Mutating a minibinder against a PemK/MazF family toxin

The target is a PemK/MazF family toxin from a type II toxin-antitoxin system of the Paenibacillaceae. The binding site combines strand residues with neighbouring loops, and the binder is an 85-residue helical miniprotein.

Target sequence: MNKEHEHGGAFRASSEKRERNSRTEYAKKLKTKQIYDWLPLQLEMAHHWIEHEKTQTKRNMARGAVHFCQFGENIGCEQNEERPVVIISNNTVNSTSGNVLVIPLTKNLKIRTFPKTGQPILTKEGNPIPRFQSHYFLFKNKYDFLAFDSAAKTEETTSVSKIRLKDHLGSLDEEDISRLETRLKWSFGL

Starting binder: GRRRRRRRRRIRRDYRDLRRNLKNPNKLWAAAAIIAKLKRIIGMSKEDFQYLKSLIQELDKGDREAADKIVARAKELIAESRAKE

This is the structural model for those sequences.
């Protein structure tokens, strides 16, 4: 791929457009492959639900529990693949519905930094601070079931079928659940 | 029997997917999920599970040789599980 160092206005703009188009076509090919790879697994899950609906619905999920969740291959900025989620729906919903509300976790921590140095801004305890008010950090030194320090992205809270929920990893304490609720209220404009 | 063959096919698929996901830095949670699934299926000890988890954490920090160690250890554990059948 040639680097574009052109300074002519119209000529440089034309070269940048062609390069962006090439990246777009590659991204479309990759996404197409990812979706086709996922479709048979999605079908298996859908059939598994149909075959086991009563058993799956009766699975008792707990508010604050952390599970692996298979999101599959989705669109745009939606969640993809298997990752941990925190169940945040109330326990009445969790015990009676085929769906639960979940907050996804990511290992890609977006932290606040000092603009000039790029150094992390830390709490008194030495912990990084989320860049976004909707994010809440969960650290593996507190929760050993986490393989990575993680951010709960409350703005990406969604409903999922219980069939998507896999291994129970562990549970958050009440303090972290309460702080997640604060972030969730912010994300919903409440 | 039939159940044993289905179990072996699931293990082979998971091992293949683990190898693929360890090569992609953006799929390490998916790799961790496969390790957790293998622990349940083949009866992995707590020590072995913690070792594999520590290696995936080192891989995340940039230790590229950790991926080879994960693959090698998972293969050993799978073979040990088959020997006990």
């Amino acid at each position: 791929m040639n680097k574009e160092h052109e300074h002519g206005g119209a000529f440089r703009a034309s070269s940048e457009k062609r390069e962006r188009n090439s990246r777009t076509e590659y991204a479309k090919k990759l996404k197409t492959k990812q979706i086709y790879d996922w479709l048979p697994l999605q079908l298996e899950m859908a059939h598994h639900w149909i075959e086991h609906e009563k058993t799956q619905t009766k699975r008792n999920m707990a508010r604050g529990a952390v599970h692996f969740c298979q999101f599959g291959e989705n669109i745009g900025c939606e969640q993809n693949e298997e990752r941990p989620v925190v169940i945040i729906s109330n326990n009445t919903v969790n015990s009676t519905s085929g769906n639960v509300l979940v907050i996804p976790l990511t290992k890609n921590l977006k932290i606040r930094t000092f603009p000039k140095t790029g150094q992390p801004i830390l709490t008194k305890e030495g912990n990084p601070i989320p860049r976004f008010q909707s994010h809440y950090f969960l650290f593996k030194n507190k929760y050993d079931f986490l393989a990575f320090d993680s951010a709960a992205k409350t703005e990406e809270t969604t409903s999922v079928s219980k069939i998507r929920l896999k291994d129970h990893l562990g549970s958050l304490d009440e303090e972290d659940i309460s702080r997640l609720e604060t972030r969730l209220k912010w994300s919903f404009g409440l | 029997g039939r159940r044993r063959r289905r179990r072996r096919r699931r293990i082979r698929r998971d091992y293949r997917d683990l190898r693929r996901n360890l090569k992609n830095p953006n799929k390490l949670w998916a790799a961790a999920a496969i390790i957790a699934k293998l622990k349940r299926i083949i009866g992995m000890s707590k020590e072995d599970f913690q070792y594999l988890k520590s290696l995936i954490q080192e891989l995340d920090k940039g230790d590229r040789e950790a991926a080879d160690k994960i693959v090698a250890r998972a293969k050993e554990l799978i073979a040990e599980s088959r020997a006990k059948e």

On the target, Phe68, Pro84, Leu169 and the loop from Phe145 to Phe148 form a hydrophobic surface, bordered by Glu81, Glu82, Arg83, Lys107, Lys140, Asp144 and Asp167. The binder meets it with helices 2 and 3. Its Leu28, Trp29, Ala33 and Ile56 supply packing, while its Lys27, Arg40 and Asp60 form salt bridges with target Glu81, Asp167 and Lys107, respectively.

All structures and outcomes here are computed, and none has been tested by experiment. Each candidate is built on and compared with the reference, the best design so far.

1. R6E+K53M gives a predicted gain and becomes the reference. On helix 3, binder Lys53 hydrogen-bonds to the backbone of target Asp144 and packs against Ala147; methionine keeps only the packing. Binder Gln50 now hydrogen-bonds to Asp144 and Ala32 reaches target Phe68, while Gln57 loses its backbone bond to Ala147. An uncharged chain may suit this largely nonpolar loop, but Glu6, with no steady target contact, could also contribute.

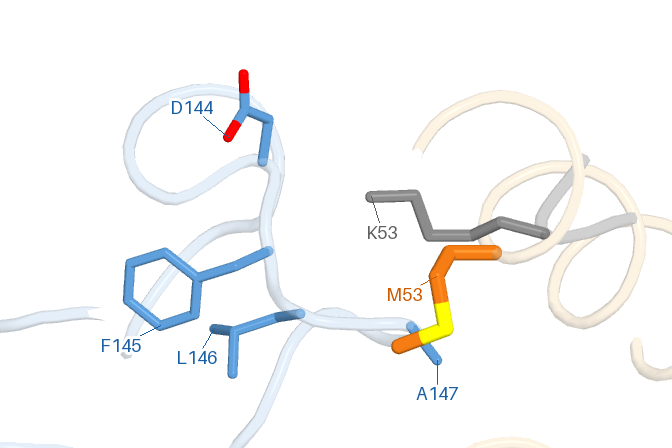
K53M beside target Asp144 to Ala147, with the old side chain gray, the new one orange and target residues blue. These views use one predicted model apiece and draw its polar contacts as dashes; a bond that most other predictions lack is treated as absent in the text.

2. K37R+R40M underperforms in silico. Both positions lie on helix 2 near target Asp167, which residue 37 only grazes as either lysine or arginine. Binder Arg40 forms a salt bridge with that carboxylate, whereas methionine has no charge to offer and hardly reaches it. The missing ion pair is the likely cost.

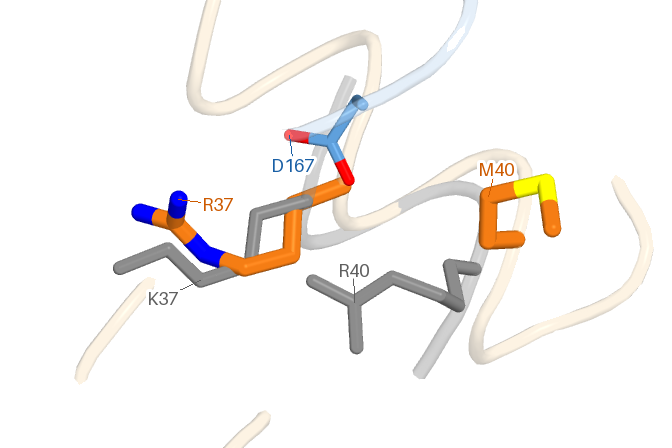
R40M and K37R near target Asp167.

3. K37E+Q50R makes no appreciable predicted difference, so the reference stands. Binder Arg50 replaces the glutamine's hydrogen bond to target Asp144 with a salt bridge and still packs there. Residue 37 stays marginal, brushing target Lys166 instead of Asp167. Exchanging one polar interaction for another at the rim seems to buy little.

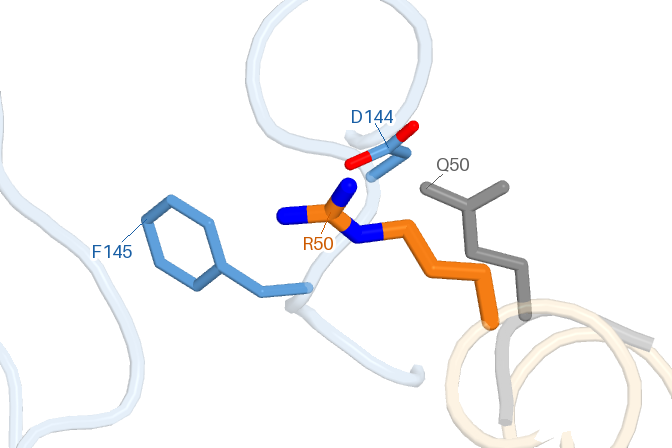
Q50R with target Asp144 and Phe145.

4. W29K+A32W produces a large predicted loss. On helix 2, binder Trp29 covers target Phe68, Arg83, Pro84 and Phe148; lysine retains only Arg83, placing like charges together. The new Trp32 spreads over much of the vacated surface and reaches Leu146 and Ala147, yet this does not rescue the pair. A positive charge beside Arg83 is a plausible culprit, though the bulk of Trp32 may also matter.

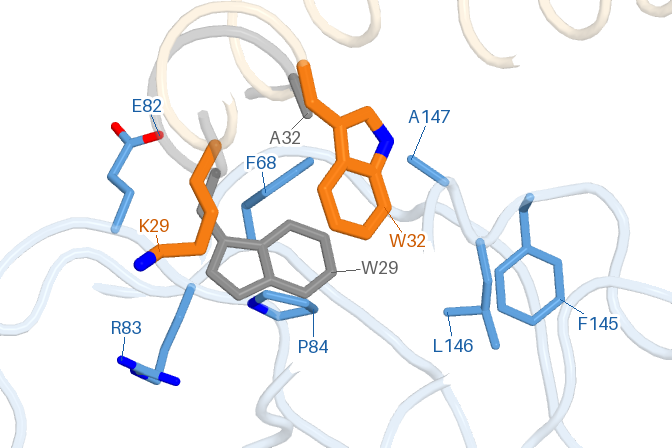
W29K and A32W against target Phe68, Arg83, Pro84 and Phe145 to Ala147.

5. A32Q+I56V also falls far below the reference in silico. Binder Gln32 keeps the alanine's contact with target Phe68, Val56 on helix 3 keeps the isoleucine's with Phe148, and both add Ala147. The added contacts do not explain the loss. Possibly the amide is poorly satisfied in these nonpolar surroundings, or the shorter valine packs less snugly.

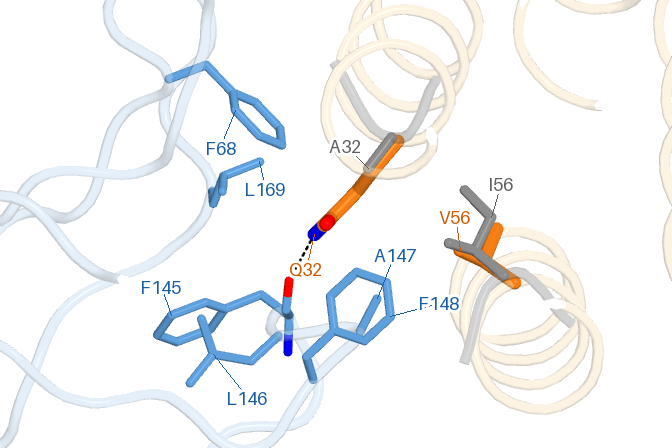
A32Q and I56V among target Phe68, Ala147 and Phe148.

6. With A30R+R40H, the predicted loss is large. Binder residue 30, on helix 2, only skims target Glu82 before and after, so the arginine finds no salt bridge. His40, shorter than arginine and mostly neutral, gives up the bridge to target Asp167, and binder Trp29 slips off Arg83. This again suggests that Arg40 matters, although Arg30 may add to the damage.

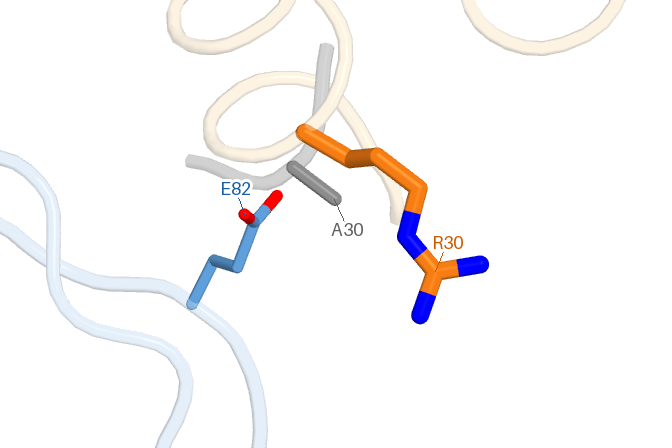
A30R near target Glu82.

7. L28E+R40H underperforms by a wide margin in silico. Near the start of helix 2, binder Leu28 packs against target Phe148; glutamate abandons the ring for a salt bridge with Lys107. His40 again fails to pair with target Asp167. The new ion pair apparently cannot repay the combined loss of hydrophobic packing and the Arg40 bridge.

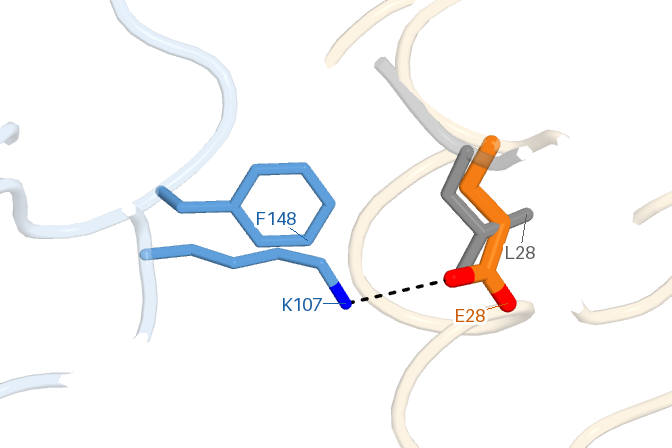
L28E beside target Lys107 and Phe148.

8. The result for L28F+A30N is a predicted loss. Although phenylalanine is larger than leucine and still hydrophobic, binder Phe28 makes only glancing contact with target Phe148. Asn30 remains peripheral, grazing target Glu81 and Glu82. Position 28 may therefore depend on shape as well as hydrophobicity.

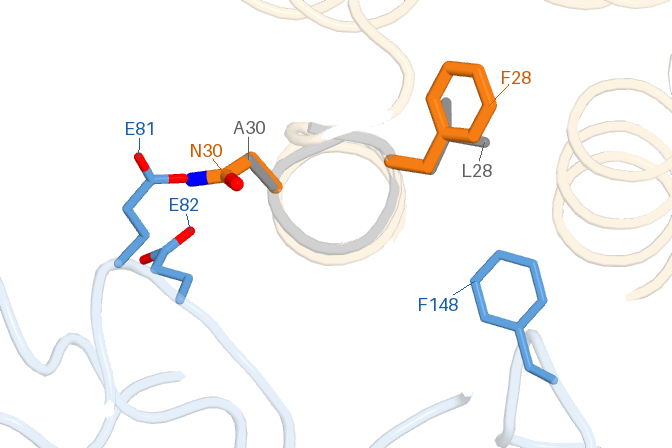
L28F and A30N with target Glu81, Glu82 and Phe148.

9. R9E+R10E outperforms the reference in silico and is carried forward. Neither helix 1 position touches the target steadily, before or after, so contacts offer no explanation. The binder's N-terminal stretch is crowded with arginines, and glutamates could relieve that repulsion and stabilize the helix through pairing between turns.

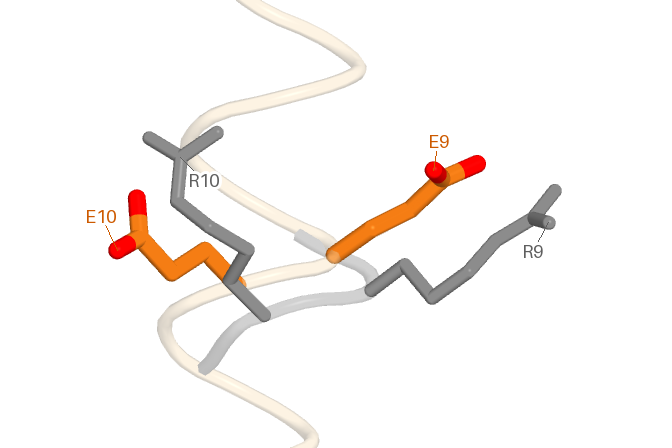
R9E and R10E, with no target residue close enough to draw.

10. A36V+I56V comes out as a predicted loss. On helix 2, binder Val36 extends the alanine's contact with target Phe68 to Asp167 and Leu169, while Val56 stays on Phe148. Elsewhere, binder Gln57 gains a hydrogen bond to target Lys140, but Ala32 leaves Phe68, Phe49 leaves Phe145 and Gln50 stops packing on Asp144. Local gains seem to come with looser packing nearby. I56V has now appeared in two losing pairs, though never alone.

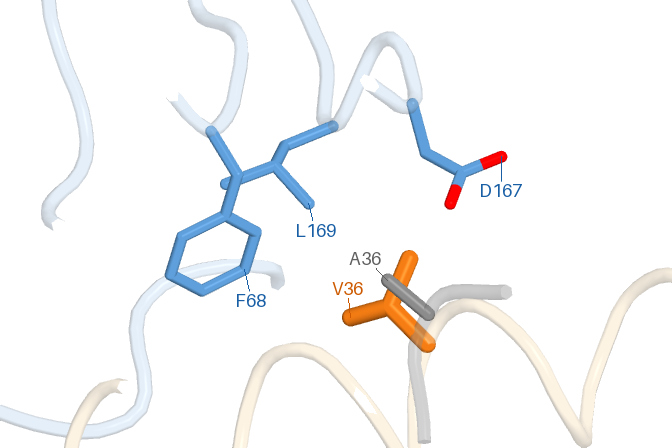
A36V against target Phe68, Asp167 and Leu169.

11. W29I+A32Y+A36V delivers a predicted gain and becomes the reference. Binder Ile29 gives up most of the tryptophan's footprint and sits against target Lys107 and Phe148. Where alanine meets only target Phe68, Tyr32 also packs on Leu146, Ala147 and Leu169 and hydrogen-bonds to the backbone of Phe145 and Ala147. Val36 again spans Phe68, Asp167 and Leu169. On helix 3, binder Met53 adds target Phe145, Lys46 pairs with Asp144, and Gln50 shifts its bond to that residue's backbone.

Tyrosine suits a nonpolar surface edged by backbone polar groups, and the smaller residue 29 may make room for it. The credit belongs to the combination, since no mutation is isolated.

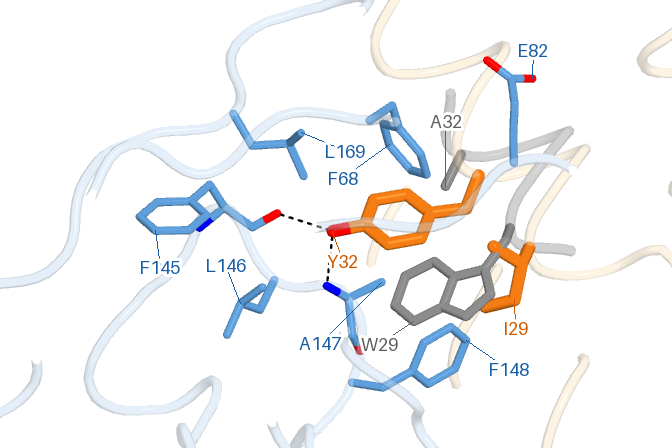
W29I and A32Y with target Phe68, Phe145 to Phe148 and Leu169.

12. D17E+I29E incurs a large predicted loss. Residue 17, on helix 1, has no steady target contact in either form. Binder Glu29 looks well connected, keeping the isoleucine's packing partners while adding a salt bridge to target Arg83 and a hydrogen bond to the Lys107 backbone. However, Tyr32 loses target Leu146, Leu169 and its bond to Ala147. Desolvating a carboxylate and disturbing the tyrosine probably outweigh the new polar contacts.

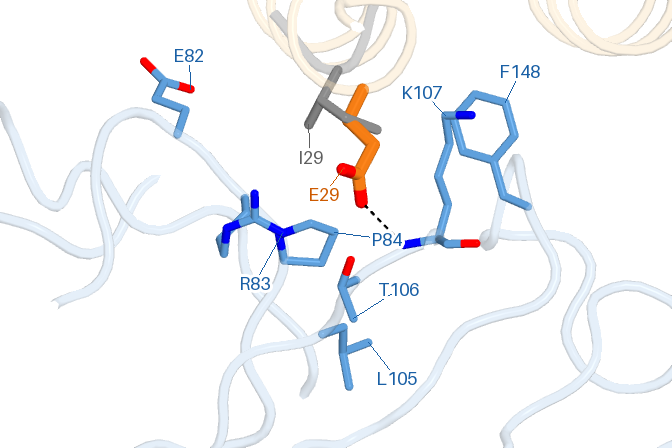
I29E among target Arg83, Lys107 and Phe148.

13. D17E+L28P underperforms the reference in silico. Binder Pro28 still touches target Phe148, but Ile29 no longer does, and Lys46 and Gln50 release target Asp144. Helix 1 now engages the target, with Glu17 pairing with Lys166 and binder Arg13, Arg16 and Arg20 meeting His48, Glu44 and Leu41. Proline's constrained backbone may shift the start of helix 2, at a cost these outlying contacts do not cover.

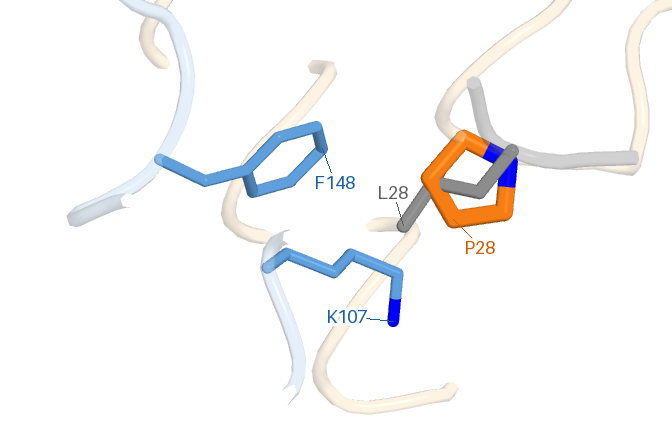
L28P beside target Lys107 and Phe148.

14. For P25V+I29E, the predicted loss is large. Binder residue 25, in the loop before helix 2, makes no steady target contact either way. This time Glu29 leaves target Lys107 and Phe148 and merely skirts Glu82. Binder Lys37 gains a salt bridge to Asp167, but Lys46 and Gln50 lose their bonds to Asp144. Glutamate has now fared badly in two arrangements, which, together with the lysine result, suggests that position 29 tolerates charge poorly.

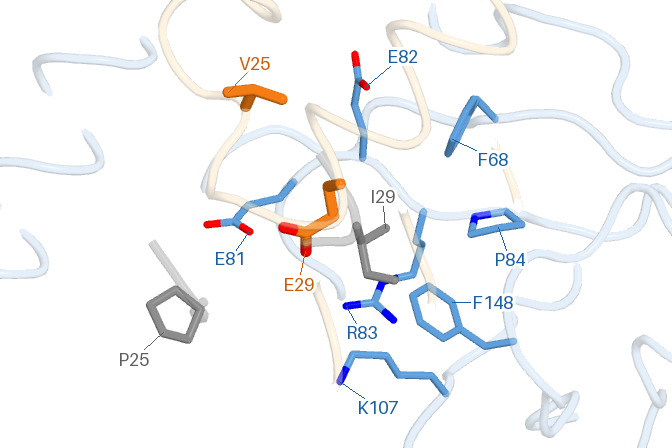
I29E and P25V, with target Glu82, Lys107 and Phe148 among the residues drawn.

15. N21H+L28P yields a predicted loss. On helix 1, binder His21 makes a hydrogen bond to target Glu82 that asparagine lacks, and Glu6 and Arg13 reach target His52 and His48. Pro28 keeps Phe148, but Ile29 again loses it, Tyr32 leaves Leu169 and Lys46 parts from Asp144. The recurring pattern points toward proline disturbing the main interface.

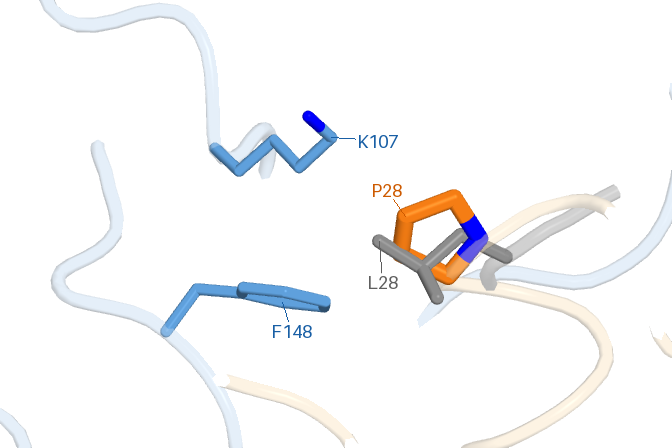
L28P with target Lys107 and Phe148.

16. E58R+A72K performs about the same as the reference in silico and is not kept. These binder positions, on helices 3 and 4, have no steady target contact before or after. Added positive charge here appears to matter little.

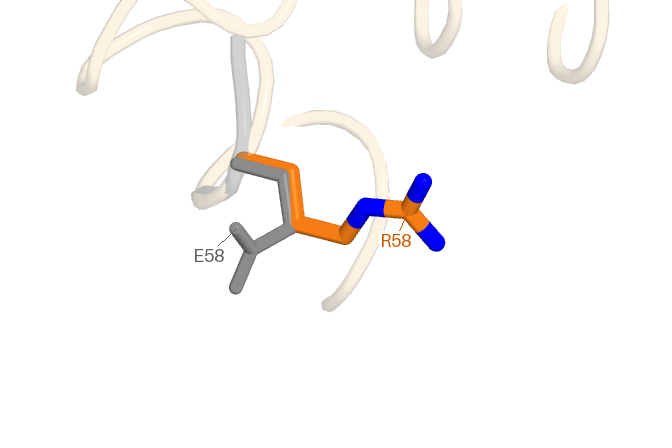
E58R, with no target residue near enough to show.

17. I11R+P25V+I42F registers a predicted loss. None of these binder positions contacts the target steadily in either form, so any effect is probably indirect. Replacing the isoleucines of helices 1 and 2 could alter internal packing, and removing proline could loosen the loop. In the model, binder Lys27, Ile29 and Lys46 lose target Glu81, Phe148 and Asp144, respectively, while Arg13 reaches His48 and Asp14 comes unfavorably close to Asp167.

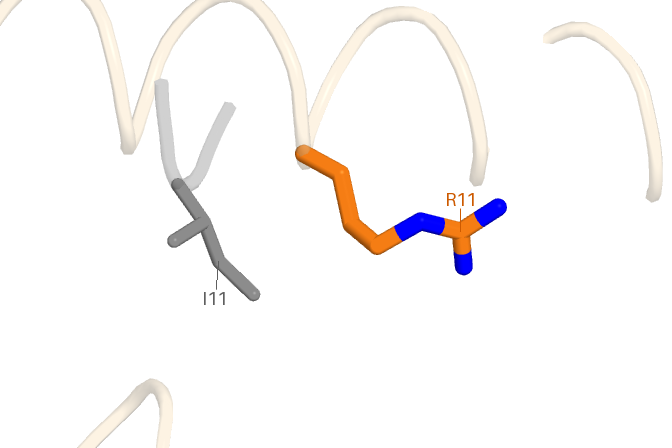
I11R, with the old binder laid onto the new pose and no target residue close enough to draw.

18. L28P+Q50K underperforms in silico. Binder Lys50 loses the glutamine's hydrogen bond to the target Asp144 backbone and finds no steady replacement. Pro28 stays on Phe148, while Ile29 loses that ring, Lys46 loses Asp144 and Gln57 stops packing on Ala147. Helix 1 again picks up target His48 and His52. The resemblance to the other proline candidates implicates Pro28, though Lys50 may contribute.

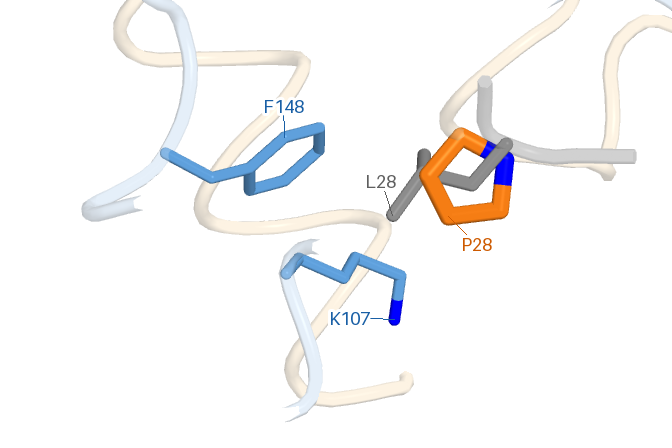
L28P next to target Lys107 and Phe148.

The best design overall is candidate 11, which carries R6E+R9E+R10E+W29I+A32Y+A36V+K53M. It shows a large predicted gain over the start, and its interface is modelled with confidence.

Final binder: GRRRRERREEIRRDYRDLRRNLKNPNKLIAAYAIIVKLKRIIGMSKEDFQYLMSLIQELDKGDREAADKIVARAKELIAESRAKE

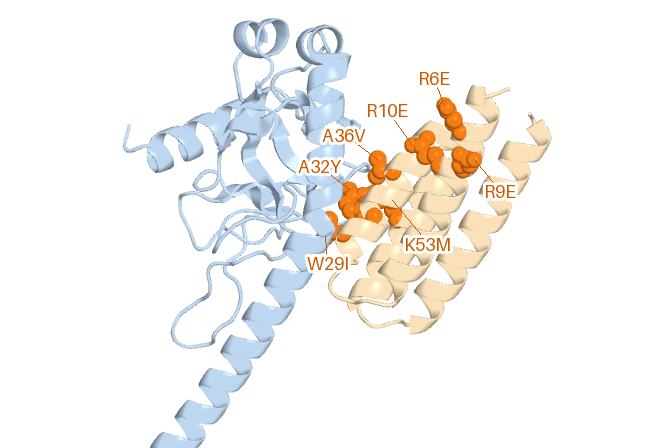
The final complex, with the target pale blue, the binder pale orange and side chains that differ from the start as orange spheres.

The predictions favor a binder that covers the target's hydrophobic surface with well-fitted, uncharged side chains. At the centre, binder Tyr32 packs on target Phe68, Leu146, Ala147 and Leu169 while bonding to the loop backbone, in combination with a compact hydrophobe at 29 and valine at 36. Binder Ala33 lies against Phe68, Leu28, Ile29 and Ile56 gather around Phe148, and Met53 rests along Phe145 to Ala147.

Around the rim, the favored design matches charges: binder Arg40 with target Asp167, Lys27 with Glu81, Lys46 with Asp144, and Asp60 with Lys107. Glutamines at 50 and 57 bond to the target backbone. Away from the site, glutamates in the arginine-rich first helix are also favored.

The predictions argue against charge at 29, glutamate, phenylalanine or proline at 28, and methionine or histidine at 40, and more tentatively against glutamine at 32 and valine at 56. Each of these was tried alongside other mutations, so the individual blame is inferred. Extra salt bridges or helix 1 contacts do not bring a predicted gain when the central packing suffers.